Designing a minibinder against a bacterial rhodanese domain

The target is a bacterial rhodanese domain-containing protein. Its binding site combines a glycine-containing loop leading into a helix with basic side chains, a hydrophobic strand surface, and another loop alongside.

Target sequence: MAIEQITPGIASEQMEDSTNPAIYLDVRTVEEYEAGHPEGAYNVPVMVRDESGQMVPNPDFKEKVEKIFPKTKRLVIGCMAGGRSQKACQILEAAGFESLANVQGGYGGTRDPSGFIAMKGWSQEGLPIESGNPPGRAYTG

Starting binder, a helical protein of 80 residues: QTLFEFILSEEFKEKMGESFKIFFESNDYEESAKFLKKFREKILEKYPEEFEKYKKKYGFKSDEDLEDDLMYYFYKKYKQ

Modelled complex:
């Protein structure tokens, strides 16, 4: 099954759905999330640093998401541009999550080979943001 | 050949091996992890200087930010 691709604007609308509000799952690093993230977003990094300081896939990613959300929850998943979150969606789909979308452009937008913004991200669309590590939504390692 | 042309090339596909298809076919953590690791490795083996140059020129704050952009570019081009 192909992972649904949605814009930040559509993601924001789905998060405001009165019947079944989507949750924005930010799969960026703790540092990126703390510096600024979509208002209401949860953080579970899909990449973490290993003992040598290298960025590697988070071996606990699936388990951590499963502990927070039921498989039926609508998750709109974002990173900085859309690449990490695409793989995050695929991991969670394999784990049985039923309602997933990748946020095109993520938080910071995508660029074309010339360096121009090809798709605006959440932060560039002027959508609501927050910062810091809010209790209950920030990643607890 | 540019970094962007490389990630769409037959050379890159060959260097990725089975991991190339895993990106499009597998949703398993371990296989997805192999893809993520190998994507960076093969780019940096071939174009380490262009990677840094592009990151600096267009204001990407980290390797991960540029990788994220390249990975989405790769996904879009193969799914079109």
């Amino acid at each position: 099954m192909a992972i649904e691709q949605i814009t930040p604007g559509i993601a924001s609308e789905q998060m405001e759905d009165s019947t079944n509000p989507a949750i924005y799952l930010d799969v960026r690093t703790v540092e990126e999330y703390e510096a600024g993230h979509p208002e209401g977003a949860y953080n579970v990094p899909v990449m973490v640093r290993d003992e040598s300081g290298q960025m590697v896939p988070n071996p606990d990613f699936k388990e951590k998401v499963e502990k927070i959300f039921p498989k039926t929850k609508r998750l709109v998943i974002g990173c900085m541009a859309g690449g990490r979150s695409q793989k995050a969606c695929q991991i969670l789909e394999a784990a049985g999550f039923e309602s997933l979308a990748n946020v095109q452009g993520g938080y910071g937008g995508t660029r074309d080979p010339s360096g121009f913004i090809a798709m605006k991200g959440w932060s560039q669309e002027g959508l609501p943001i927050e910062s810091g590590n809010p209790p209950g939504r920030a990643y607890t390692g | 050949q540019t970094l962007f042309e490389f990630i769409l090339s037959e050379e890159f596909k060959e260097k990725m091996g089975e991991s190339f298809k895993i990106f499009f076919e597998s949703n398993d953590y371990e296989e997805s992890a192999k893809f993520l690791k190998k994507f960076r490795e093969k780019i940096l083996e071939k174009y380490p200087e262009e990677f840094e140059k592009y990151k600096k020129k267009y204001g990407f704050k980290s390797d991960e930010d540029l990788e994220d952009d390249l990975m989405y570019y790769f996904y879009k081009k193969y799914k079109q």

All structures and binding outcomes here are computed by a model rather than measured. Each candidate makes substitutions in the baseline, the best binder so far, and is compared with it.

What follows from F23S, N27R and K76L? Binder F23 contacts target K87 and Q90, N27 lies against target Q90 and A94, and K76 grazes target M119.

Result. Predicted affinity decreases, and the baseline stays. The model cannot place this candidate reliably. Losing the phenyl ring may matter, but the substitutions cannot be separated.

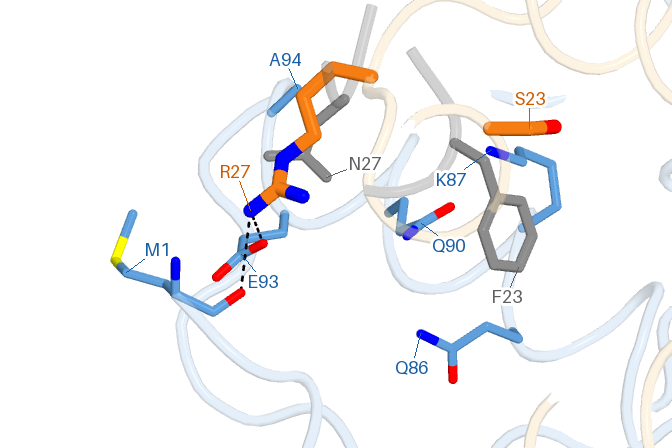
N27R and F23S near target K87, Q90 and A94, with old side chains gray, new ones orange and target residues blue. Throughout, dashed lines are the polar contacts of just the one model drawn; the discussion ignores those that don't recur across predictions.

What does Y58F do? Binder Y58 rests on target loop residues S114 and G115.

Result. It is predicted to impair binding and is dropped. No dependable pose emerges, so contacts cannot explain why.

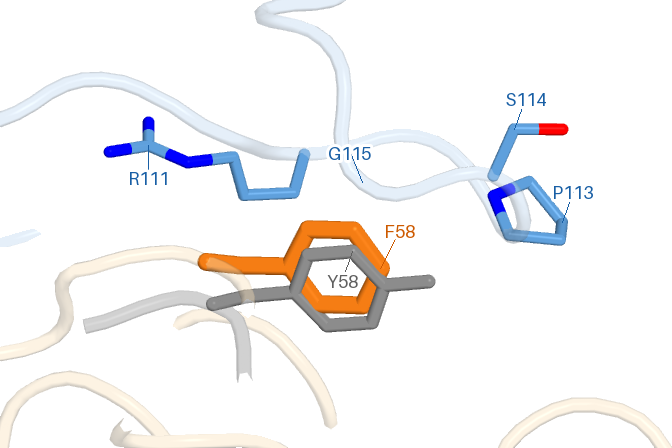
Y58F near target R111, S114 and G115.

What if Y58F comes with D69L? Binder Y58 meets target S114 and G115, while D69 touches target R111 and hydrogen-bonds to its backbone.

Result. The pair is superior by the score and enters the baseline. The binder shifts, setting F58 against target R111 and G115, and L69 against target A81 and T110. Leucine plausibly suits those small, methyl-bearing side chains.

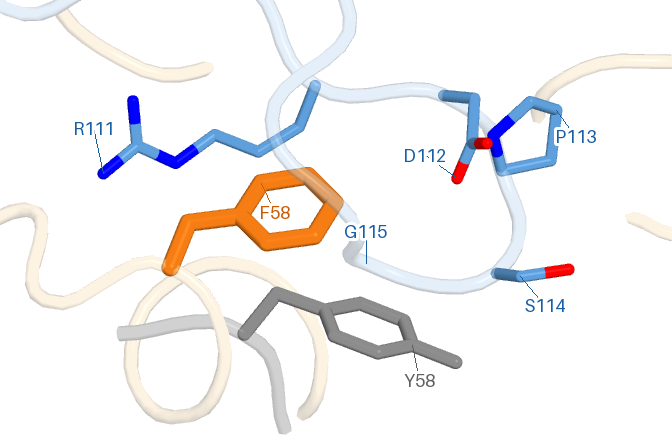
Y58F beside target R111, D112 and G115.

How does S32D fare? In the baseline, binder S32 only brushes target P57 and K87.

Result. Predicted affinity increases, and S32D is kept. The aspartate forms a salt bridge with target K87, probably turning a marginal contact into a useful charge pairing.

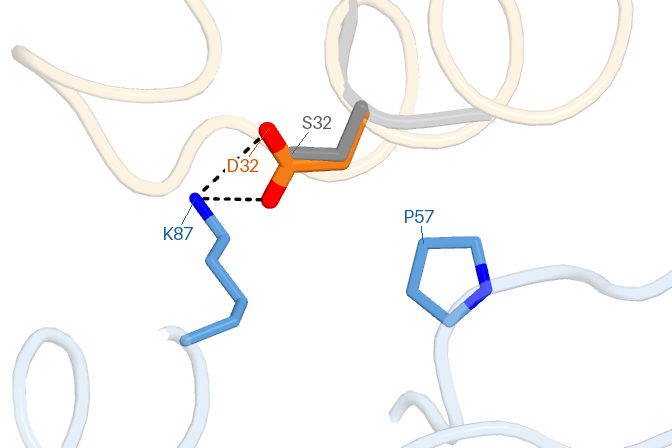
S32D with target P57 and K87.

What happens with Y29F and D32F? Binder Y29 lies on target P57 and P59, and D32 pairs with target K87.

Result. The candidate is predicted to destabilize the complex and is set aside. F29 still covers the prolines and F32 touches target P57 and K87, but the salt bridge is gone, as are hydrogen bonds from binder N27 to target K87 and Q90. These polar losses may outweigh the added packing.

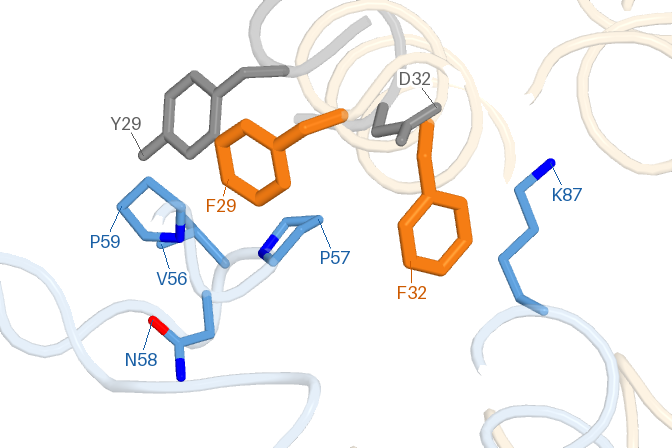
Y29F and D32F near target P57, P59 and K87.

Does the reversal F58Y matter? Binder F58 sits against target R111 and G115.

Result. Predicted affinity is essentially unchanged, so F58 stays. Tyrosine keeps those contacts and hydrogen-bonds to the backbone of target D112, while binder Y54 and K57 lose contacts with that loop. Since Y58F alone was unfavorable earlier, the hydroxyl's value seems to depend on its surroundings.

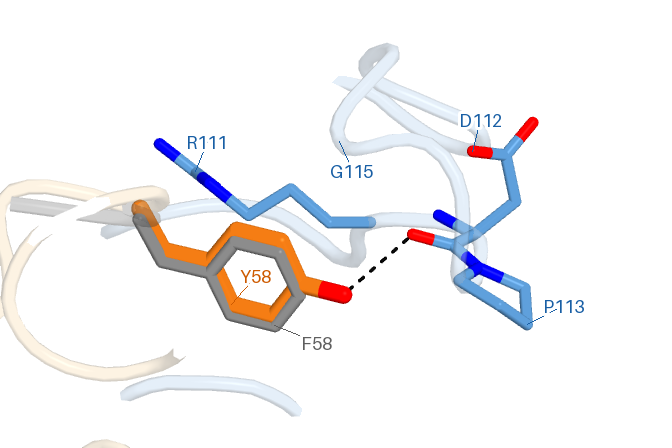
F58Y with target R111, D112 and G115.

What comes of F4D, L36A and E67D? Binder F4 touches target P113, L36 nestles among target M47, M55, V56 and P57, and E67 skims target M55.

Result. Predicted affinity decreases sharply, and none is kept. No reliable pose is found. Removing large hydrophobic side chains from separate patches is a likely cause, though their shares are unknown.

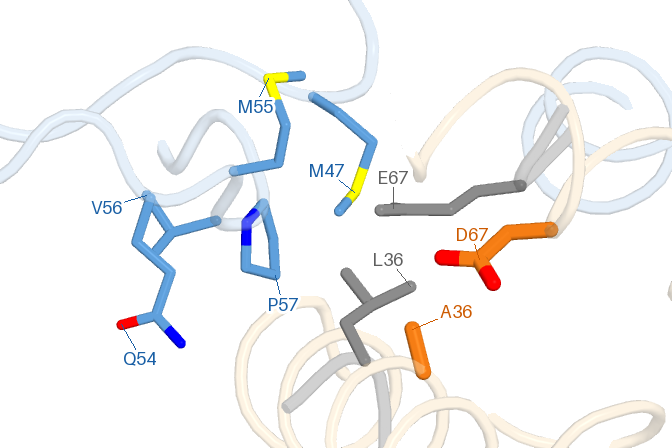
L36A and E67D near target M47, M55, V56 and P57.

What does the reversal L69D do? Binder L69 contacts target A81 and T110.

Result. It is inferior by the score, so L69 remains. Aspartate recovers the hydrogen bond to the backbone of target R111 but leaves T110. This isolates the value of leucine, and suggests that the bond does not repay the cost of partly burying a charge.

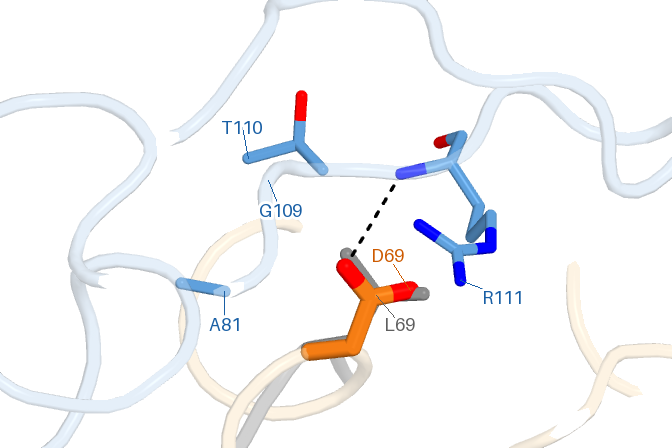
L69D with target A81, T110 and R111.

How do Y29F, D65N and E67L fare together? Binder Y29 covers target P57 and P59, D65 touches target M80 close to the similarly charged target E32, and E67 grazes target M55.

Result. The candidate is about level by the score, and the baseline stands. N65 hydrogen-bonds to target E32, F29 adds target V56, and L67 has no lasting partner. Contacts lost elsewhere, including binder A33 with target P57, may offset any relief of repulsion.

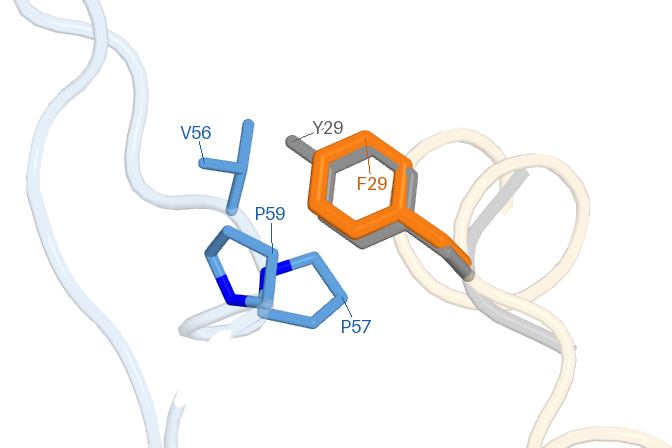
Y29F beside target V56, P57 and P59.

What is the effect of K37L and D68L? Binder K37 leans on target Q54. Binder D68 hydrogen-bonds to the target backbone from M80 through R84 and forms a salt bridge with R84.

Result. The pair is predicted to impair binding severely and is discarded. The model finds no convincing placement. D68L is the likelier cause, although it is not tested alone: a loop offering backbone amides beside an arginine suits a carboxylate, and leucine cannot accept hydrogen bonds.

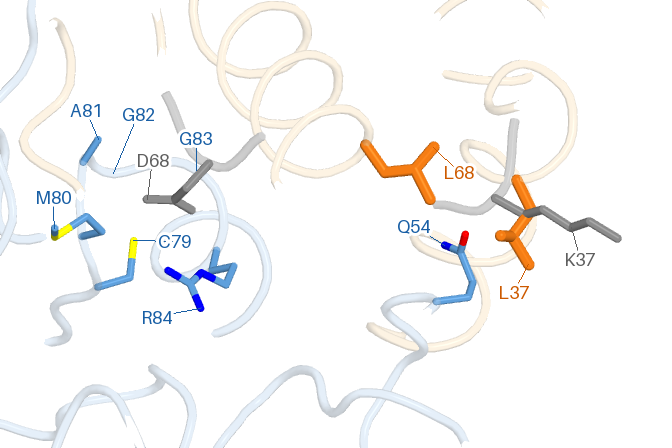
D68L and K37L, laid onto the earlier design's pose, with target Q54 and C79 through R84.

What about F23I and D63W? Binder F23 lies against target M47 and K87, with backbone hydrogen bonds to K87 and Q90, while D63 hardly reaches target R49.

Result. This candidate is far inferior by the score and is dropped. Its pose is uncertain. Both candidates that replace F23 fare poorly, suggesting that the ring matters, but each carries other substitutions.

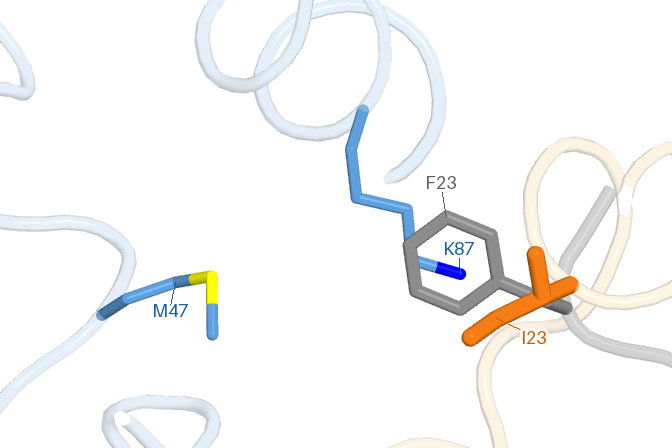
F23I with target M47 and K87.

Where do Y54F, L69Y and Y75L lead? Binder Y54 touches target P113, L69 meets target A81 and T110, and Y75 rests on and hydrogen-bonds to target Q86.

Result. Predicted affinity decreases, leaving the baseline as it is. F54 has no steady partner, L75 loses target Q86, and Y69 gives up target A81 while bonding to the backbone of R111 and D112. Polar bonds may again be a poor trade for leucine's fit, though the other losses could equally be responsible.

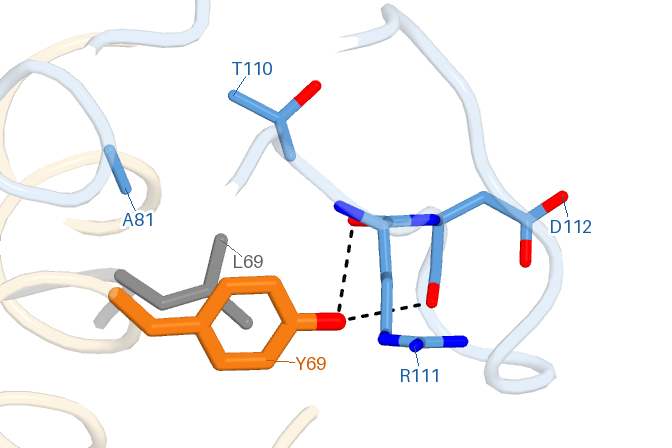
L69Y among target A81, T110, R111 and D112.

What do Y72W and Y73L bring? Binder Y72 lies on target G82 and T110, and Y73 hydrogen-bonds to the backbone of target R111.

Result. They are predicted to stabilize the complex, and both carry forward. W72 keeps the old contacts and adds target Q104, L73 only skims target R111, and binder F24 now meets target Q86 and K87. The broader indole ring may cover this surface more fully.

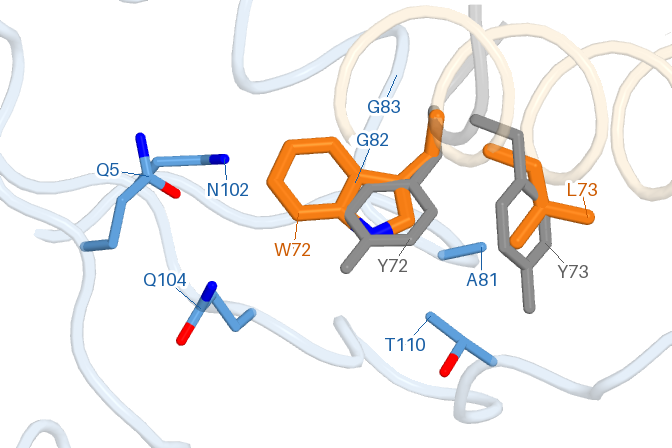
Y72W and Y73L with target G82, Q104 and T110.

How do Y29L, D65N and K79L compare? Binder Y29 sits on target P57 and P59. Binder D65 touches target M80 and pairs with target R84 but is near the acidic target E32, while binder K79 makes no persistent contact.

Result. Predicted affinity increases greatly, and all three join the baseline. L29 keeps the proline contacts, N65 trades the salt bridge for a hydrogen bond to target E32, and L79 still has no partner. Relieving repulsion may help, but D65N also appeared in a neutral candidate, so the contacts do not fully explain the gain.

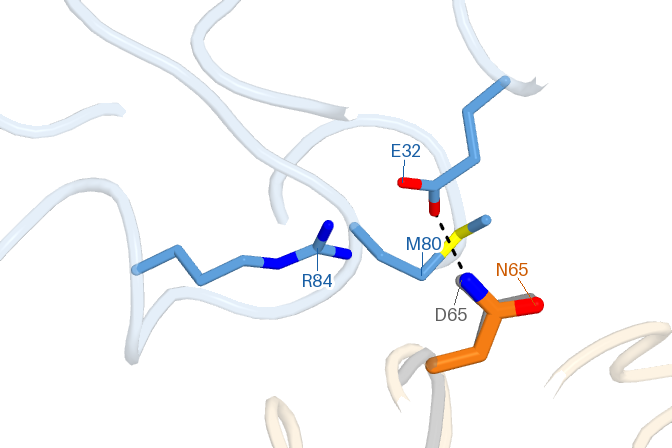
D65N with target E32, M80 and R84.

What does W72S do? Binder W72 spans target A81, G82, Q104 and T110.

Result. It is predicted to destabilize the complex, so W72 stays. Serine touches target G82 and hydrogen-bonds to the backbone of A81, but loses Q104 and T110. Broad coverage appears to be worth more here than that bond.

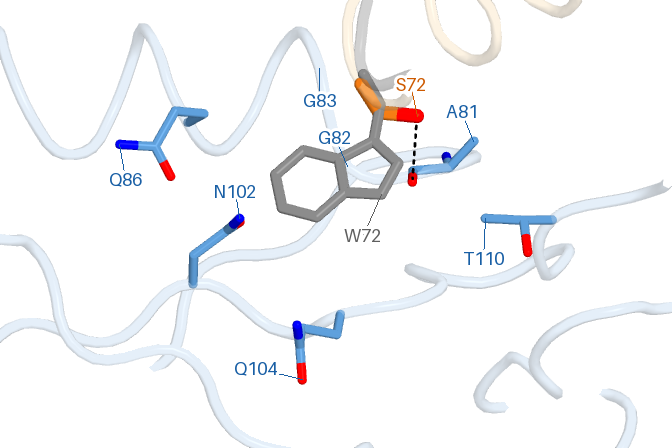
W72S near target A81, G82, Q104 and T110.

What follows from L36F and F58A? Binder L36 contacts target M47 and Q54 through P57, and F58 meets target R111 and G115.

Result. Predicted binding is much the same, and neither is adopted. F36 retains only target M47 and M55. A58 touches target R111 and bonds to it through its own backbone, while binder Y54 gains contacts with target D112, P113 and G115, perhaps compensating.

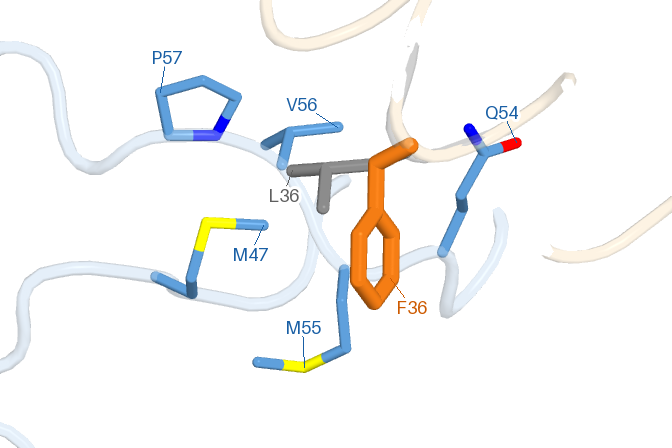
L36F with target M47, M55, V56 and P57.

The best design carries Y29L, S32D, Y58F, D65N, D69L, Y72W, Y73L and K79L. It is far superior to the start by the score, and its interface is modelled with confidence.

Its sequence: QTLFEFILSEEFKEKMGESFKIFFESNDLEEDAKFLKKFREKILEKYPEEFEKYKKKFGFKSDENLEDLLMWLFYKKYLQ

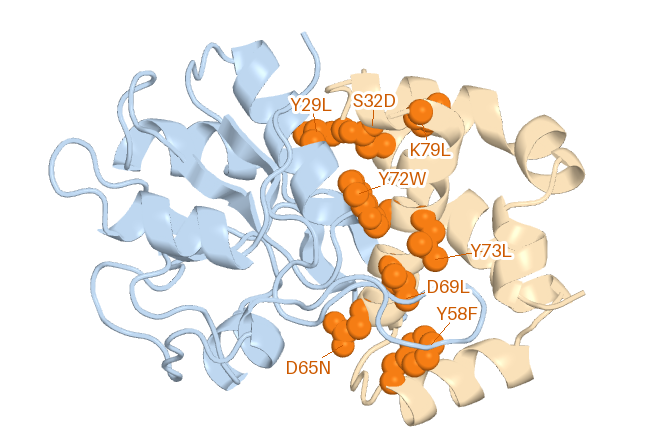
The whole final complex, with the target pale blue, the binder pale orange and side chains that differ from the start as orange spheres.

The predictions favor a binder with aspartate at position 68, facing the target backbone from M80 to R84, flanked by leucine at 69 and a large aromatic at 72. They also favor aspartate at 32, opposite target K87. Single substitutions support the choices at 32, 69 and 72, while the case for 68 rests on its contacts and a paired change.

With less certainty, they favor binder phenylalanines at 4 and 23, hydrophobic side chains at 29 and 36 over the target's prolines and methionines, neutral asparagine at 65 beside target E32, and tyrosine at 75 for target Q86. Binder position 58 appears tolerant once L69 is present. The predictions argue against replacing the carboxylates at 32 and 68 with hydrophobic groups, stripping several hydrophobic contacts at once, or trading the packing at 69 and 72 for backbone hydrogen bonds.